# A nanobody against a Bifidobacterium DUF3168 protein

The starting design is a 120-residue nanobody that sits against helices and adjoining loops of a DUF3168 domain-containing protein from Bifidobacterium. Every structure and effect on binding here is computed, not measured.

Target: MTPSFPGADPSDMLFRLLSAALPGVDVGWDMPSGDGPKCLIILSPGTCPTPITQHMTVSLSCYATQPDGSCDWVAAAGMFSDGVRALLSHRKTRPLVDAAIQSGPIRRHDGQLGIDYAYGEVLLTVATR

Starting nanobody: EVQLVESGGGLVQAGGSLRLSCAASGFTVSSHPTTWYRQAPGKEREWVAAIQASGTTNYADSVKGRFTISRDNSKNTVYLQMNSLKPEDTAVYYCNVVMIYDDGELDTYWGQGTQVTVSS

In silico complex, binder last:
């Protein structure tokens, strides 16, 4: 069992920030079951580049559909862009000390839903206290 | 100070159209999402439509295809064009913004609302 190191948990701040940036979008840590636009977020811990900071990656998976159920790419990519803009604009809001885009938007296919979505990752640096 | 002022409500017959306006001050509509909600008597406030900073729009299923949200950045104003109005669209319509400040605090701002009444 690896000892856990104290890092501030950014989850509540990330959820509130992304929900505010994406009104009408079902933002969550688990895939929503509804038919409306969705932004699935996953937070993954990473390395500790200094004794008082930790890298974390947050991925955004943004889903939007046309009336026929096919992917609305422009809307999905716009959703991703708005989420990233919000994170970068608040990259120094506690507990974050930095945020930088790593990738995206990349068009990917969700085999469970049978639709494409916009995917990308943001590198976060959080304070350990 | 952040303020939102709705206008353009009124009485209209079913099948008619109205255009609501939300004049914003204290922020720019091009940099913050702006949202329309509505509340009918005896019902909970219901999300209607949103326009994001990117210009991407989203709609509740009950209004999709009939309502269009848009903005005019030069006038710092958001609009809701409502076509093919039905009696069930009768409500007070509110615009809304959530401001995110540097310390992570969120403040929610509402206008005072504008009444839309659709007669059969």
């Amino acid at each position: 069992m690896t000892p856990s190191f104290p890092g501030a948990d950014p989850s509540d701040m990330l959820f509130r920030l992304l929900s505010a940036a994406l009104p009408g979008v079902d933002v969550g840590w688990d895939m929503p079951s509804g038919d409306g636009p969705k932004c699935l977020i996953i937070l993954s811990p990473g390395t500790c580049p200094t004794p008082i900071t930790q890298h974390m990656t947050v991925s955004l998976s943004c889903y939007a559909t046309q009336p026929d159920g096919s992917c609305d790419w422009v809307a999905a990519a716009g959703m991703f862009s708005d989420g990233v803009r919000a994170l970068l604009s608040h990259r120094k809001t506690r507990p974050l000390v930095d945020a930088a885009i790593q990738s995206g938007p990349i068009r990917r296919h969700d085999g469970q839903l049978g639709i494409d979505y916009a995917y990308g990752e943001v590198l976060l640096t959080v304070a350990t206290r | 100070e952040v303020q939102l002022v709705e206008s353009g409500g009124g009485l209209v017959q079913a099948g008619g159209s109205l255009r609501l306006s939300c004049a914003a001050s204290g922020f720019t509509v091009s940099s913050h999402p702006t949202t329309w909600y509505r509340q009918a008597p005896g019902k909970e406030r219901e999300w209607v439509a949103a326009i994001q900073a990117s210009g991407t729009t989203n709609y509740a299923d009950s209004v999709k295809g009939r309502f269009t949200i848009s903005r005019d950045n030069s006038k710092n104003t958001v609009y809701l064009q409502m076509n093919s109005l039905k009696p069930e669209d009768t409500a007070v319509y509110y615009c809304n913004v959530v401001m995110i400040y540097d310390d992570g605090e969120l403040d929610t701002y509402w206008g005072q609302g504008t009444q839309v009444t659709v007669s059969s």

Numbering is sequential along each chain, with no antibody scheme. The binder's P33 (CDR1), W47 (framework) and A50 (CDR2) gather around target A21, P23 and G24. In CDR2, S54 hydrogen-bonds to target D82 and T56 rests on target A75. In CDR3, V98, I100 and L106 cover target R16, L17, A20 and H90, while the backbones of I100 and D102 hydrogen-bond to target H90 and T93 respectively.

Each candidate carries replacements in the parent, the best binder so far.

## CDR2 and CDR3 along the target helices

Q: Does Q52D/Y101R/D103Q reduce the binder's predicted hold on the target?

A: Yes, greatly, and the model cannot place this candidate reliably. In the parent, CDR3's Y101 and D103 only graze the target, while CDR2's Q52 lies loosely among target residues including L22, M79 and D82. An aspartate there might repel D82, but the three replacements cannot be separated.

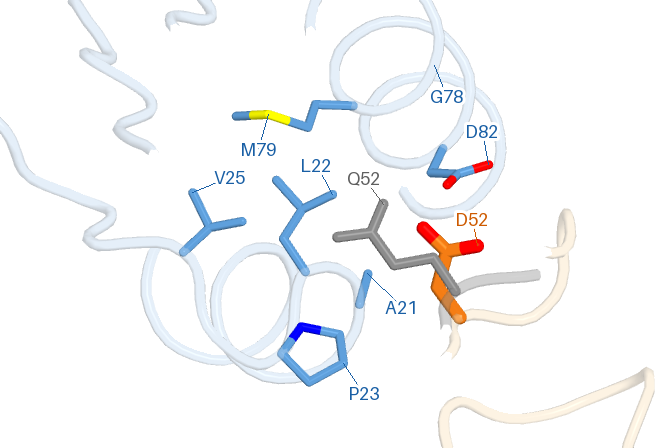
Q52D near target L22, P23, M79 and D82, with the old side chain gray, the new one orange and target residues blue. Only one of the repeated predictions is pictured each time, with dashes for its possible hydrogen bonds; only those that persist from model to model count as bonds in the text.

Q: Were the binder to carry S54K, how would it fare against the parent?

A: It is predicted to fare far worse, with no dependable placement. S54 hydrogen-bonds to target D82 through both backbone and side chain. Lysine offers a complementary charge, but is probably too long to reproduce that close fit.

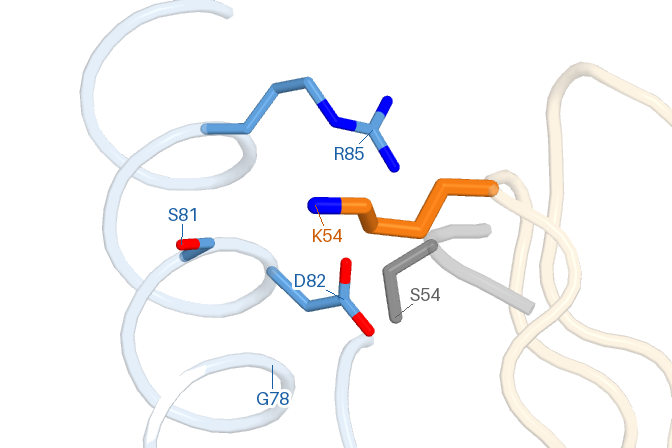
S54K beside target G78, S81, D82 and R85.

Q: Predicted gain, loss or no change from G104E/L106E?

A: Essentially no change, so the parent stays. In CDR3, E106 turns leucine's packing against target R16 into a salt bridge, and E104 reaches target R94. Binder I100 also meets R16, but D102 loses its backbone bond to target T93. The gains and losses may cancel.

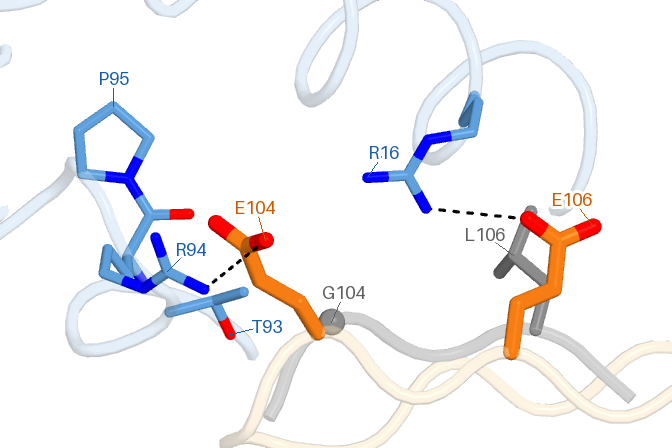
G104E/L106E with target R16, T93, R94 and P95.

Q: Determine whether T56V/Y101R/L106I retains, exceeds or falls short of the parent's predicted binding.

A: It exceeds it and becomes the parent. V56 keeps threonine's contact with target A75 and adds G78, plausibly because a methyl suits this nonpolar patch better than a hydroxyl. I106 still lies against target R16, and R101 only brushes target H90. No single replacement can claim the credit.

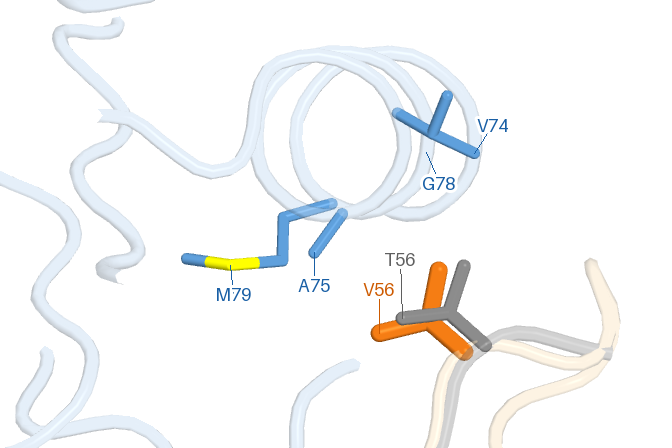
T56V against target V74, A75, G78 and M79.

Q: Does P33R/I100L compromise predicted recognition of the target?

A: Yes, severely, and no trustworthy complex emerges. The parent's P33 nestles against target A21 and P23, an unpromising place for a long, charged arginine. Leucine also changes the branching that I100 presents to target L17, A20 and H90. Either could be responsible.

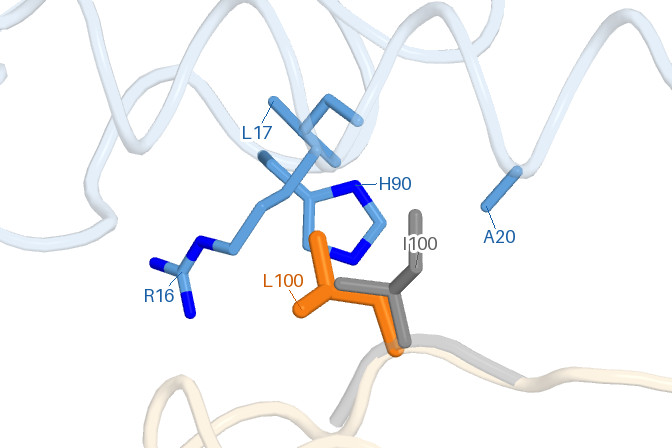
I100L laid onto the earlier design's pose, near target R16, L17, A20 and H90.

Q: Tag T34M/A53I as better, worse or tied in predicted binding.

A: Better, and both replacements carry forward. CDR2's A53 scarcely reaches target D82 and R85, whereas I53 leans on R85, whose long side chain offers nonpolar surface. Binder Q52 also gains a hydrogen bond to D82. Position 34 in CDR1 makes no lasting target contact before or after, though it could contribute indirectly.

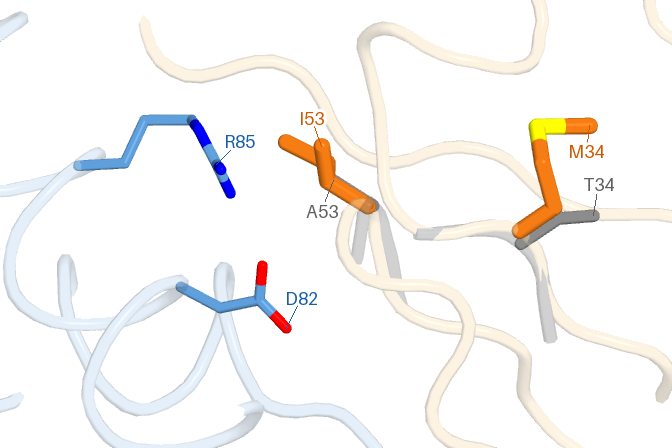
A53I/T34M, with target D82 and R85.

Q: Does Q52T loosen the modelled hold on the target?

A: No, the hold becomes firmer, and this candidate is the new parent. T52 gives up glutamine's contact with target L22 but keeps a hydrogen bond to target D82 and fits against it. Binder S54 now also bonds to the backbone of target G78, and V56 reaches target M79. The shorter side chain seems to let CDR2 settle against the helix.

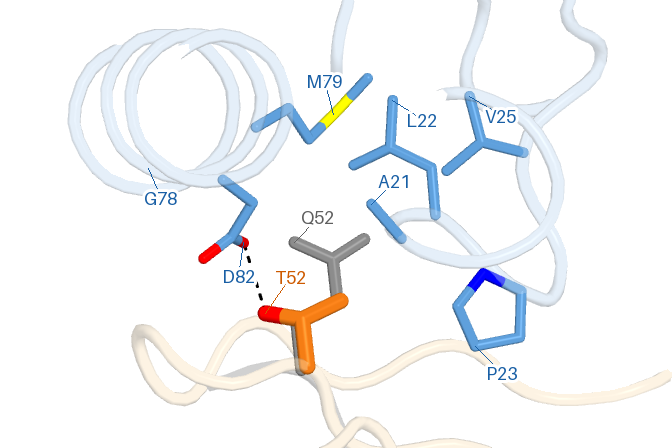
Q52T among target L22, P23, G78, M79 and D82.

## Around target A20, P23 and H90

Q: With A50L/V98I/I100T, how would the binder compare with the parent?

A: It is expected to do far worse, and its position is unresolved. In the parent, A50 sits against target P23 and V98 just reaches target A20, so larger residues may crowd the interface. Threonine also offers target L17, A20 and H90 less nonpolar surface than I100 does.

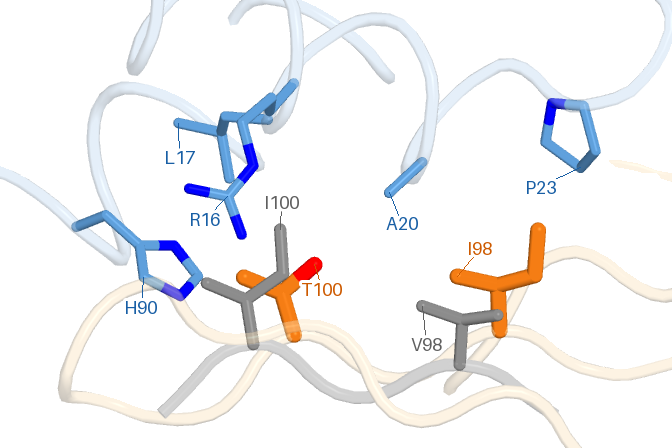
I100T/V98I with target R16, L17, A20, P23 and H90.

Q: Is N58Y/I100L a computed gain, a loss or no change?

A: A large loss. CDR2's N58 bonds to the backbone of target P23 and touches G24. Y58 instead meets target V25, P37, A75 and M79, bonding to the M79 backbone. L100 loses target A20 and the backbone bond to H90.

Binder W47 and K64 find new contacts, but I53, S54 and V56 lose their links to target R85, G78 and M79 respectively, and binder D61 approaches the like-charged target D35. The nanobody appears to shift, and its new contacts evidently do not compensate.

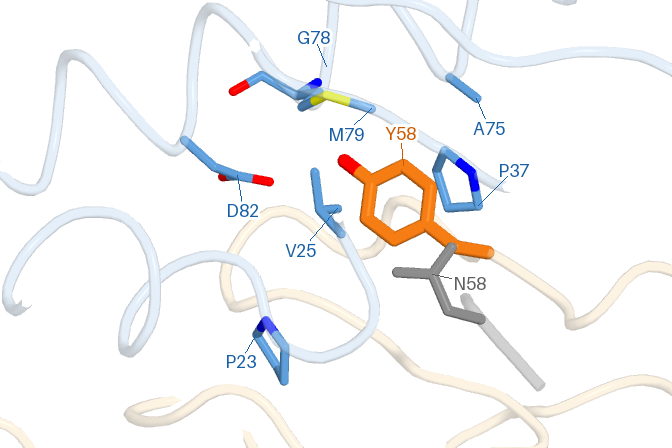
N58Y near target P23, V25, P37, A75 and M79.

Q: Does P33K/I100H/G104N match, exceed or fall short of the parent in predicted binding?

A: It falls far short, with no credible docking arrangement. The replacements remove proline from target A21 and P23 and put a polar ring where isoleucine covers target L17 and A20. G104, at the interface's edge, also loses glycine's flexibility. The two nonpolar contacts seem the likelier casualties.

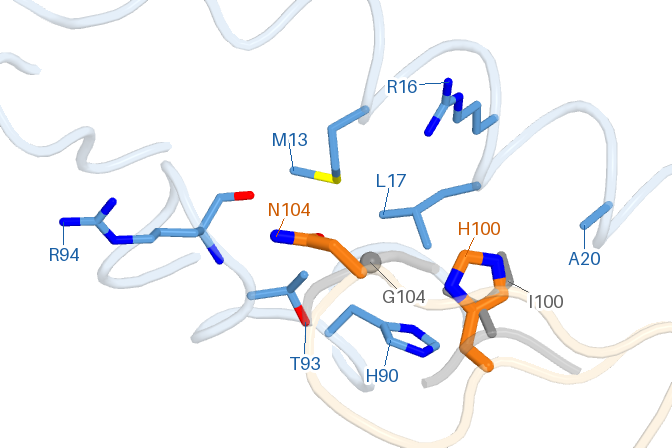
I100H/G104N laid onto the earlier design's pose, near target R16, L17, A20, H90 and T93.

## Around target D82 and T93

Q: Is modelled recognition compromised by S54K/R101G?

A: Yes, badly. K54 keeps the backbone bond to target D82 and lies against S81 and D82, but loses serine's side-chain bond to D82 and its hold on target G78. Binder V56 also leaves target M79. Position 101 is peripheral either way, and S54K alone was already very costly, so lysine is the likely cause.

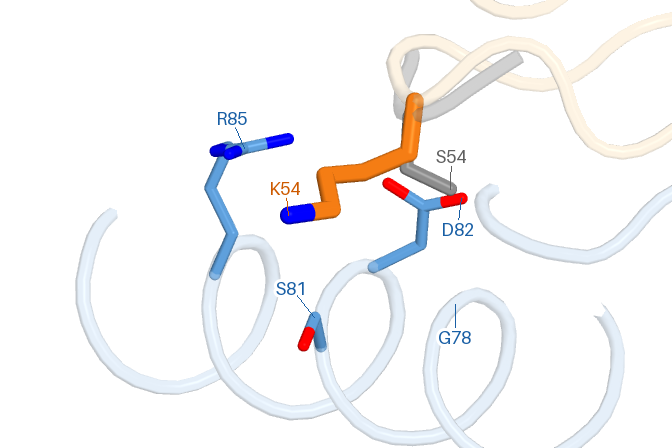
S54K with target G78, S81, D82 and R85.

Q: Better, worse or tied: what is the prediction for T52R/D103I?

A: Far worse. R52 touches target L22 and D82 but lacks threonine's hydrogen bond. Binder S54 loses its bond to target G78, and V56 slips off target A75 and G78, although V98 moves closer to target A20. Position 103 only skims target T93 before and after, so the likelier explanation is that bulky arginine displaces CDR2.

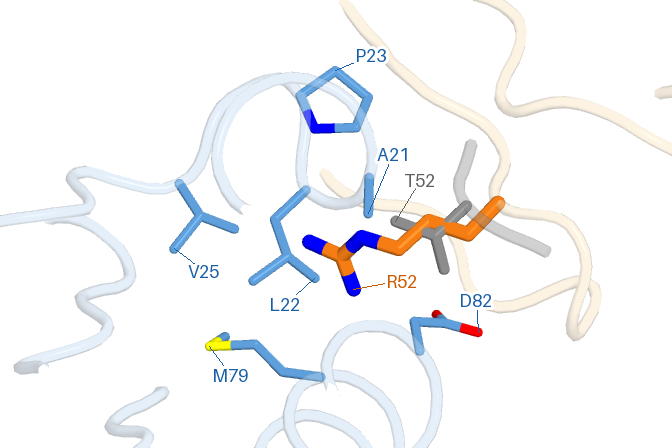
T52R among target L22, P23, M79 and D82.

Q: Does D102N weaken the predicted hold?

A: No, the hold is about the same, and the parent stays. Both residues bond to target T93 through their backbone, which probably explains why removing the charge matters little.

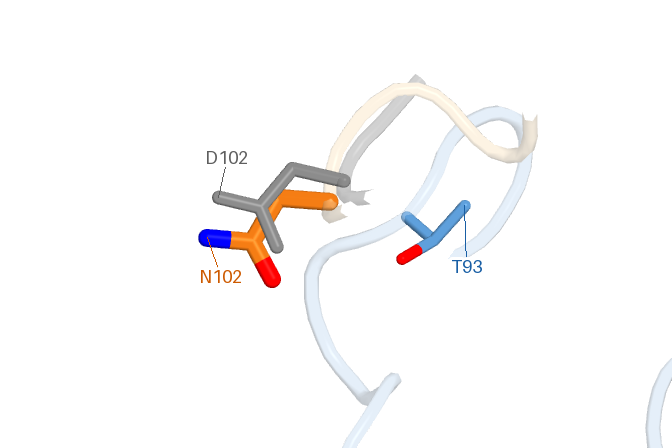
D102N beside target T93.

## The nonpolar surface from target L17 to P23

Q: How would a binder carrying P33F/A50M/V98Y fare against the parent?

A: Far worse, by prediction, and the model finds no convincing placement. All three replacements enlarge residues facing target A20, A21 or P23. The surface is nonpolar, but there may be too little room for aromatic rings and methionine together.

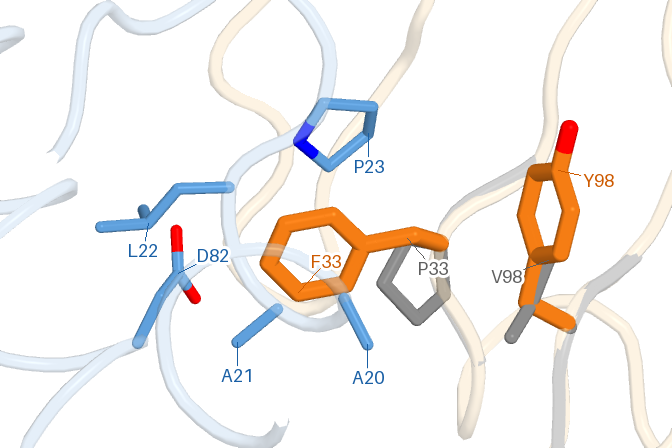
P33F/V98Y laid onto the earlier design's pose, near target A20, A21, L22 and P23.

Q: Gain, loss or no change in predicted binding from S54H/I100R?

A: A large loss, with the binding mode left uncertain. Histidine replaces the small serine that bonds to target G78 and D82. Arginine brings positive charge to I100's nonpolar site, close to target R16. Either replacement could disrupt the fit.

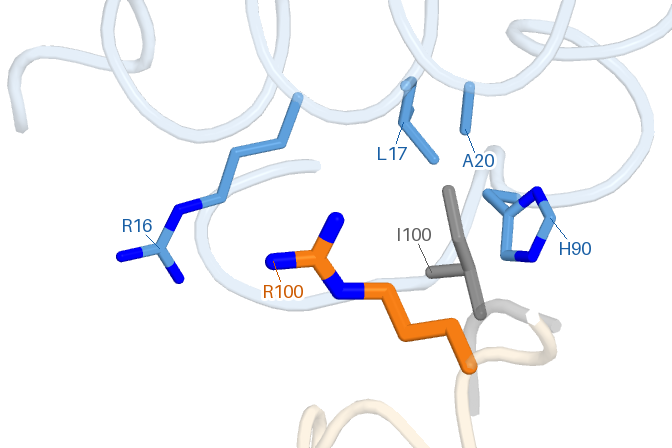
I100R laid onto the earlier design's pose, near target R16, L17, A20 and H90.

## What this target wants

The best design carries T34M/Q52T/A53I/T56V/Y101R/L106I. It is predicted to bind far better than the starting nanobody, with a confidently modelled interface.

Final nanobody: EVQLVESGGGLVQAGGSLRLSCAASGFTVSSHPMTWYRQAPGKEREWVAAITISGVTNYADSVKGRFTISRDNSKNTVYLQMNSLKPEDTAVYYCNVVMIRDDGEIDTYWGQGTQVTVSS

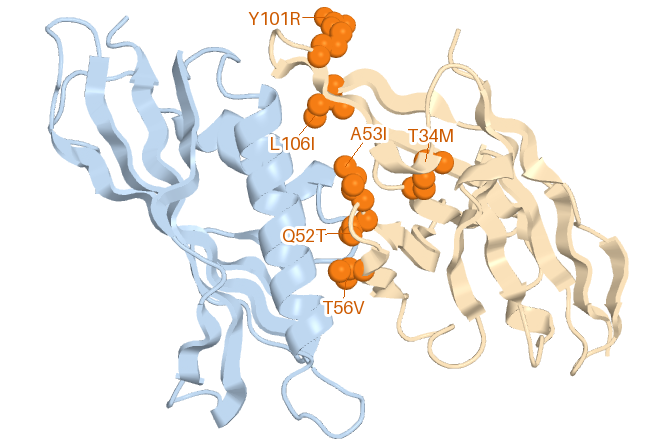
The whole final complex, with the target pale blue, the binder pale orange and side chains that differ from the start as orange spheres.

In CDR2, the predictions favor small hydroxyl side chains, T52 and S54, at target D82. Beside them, branched nonpolar I53 lies against target R85 and V56 against target A75, G78 and M79, though each arrived alongside other replacements.

They also favor keeping compact P33 and A50 at target P23, with W47 and N58 by target G24, and keeping I100 against target L17, A20 and H90. Every candidate that alters 33, 50, 58 or 100 scores far worse, although none of these positions is changed alone.

The edge of CDR3 looks more permissive. Position 102 accepts aspartate or asparagine, and position 106 can meet target R16 with a nonpolar side chain or a glutamate.

The predictions argue against bulk around target A20 to P23, and against long basic residues at 52 or 54. Target D82 is acidic, yet it appears to prefer short hydrogen-bonding partners to an opposite charge.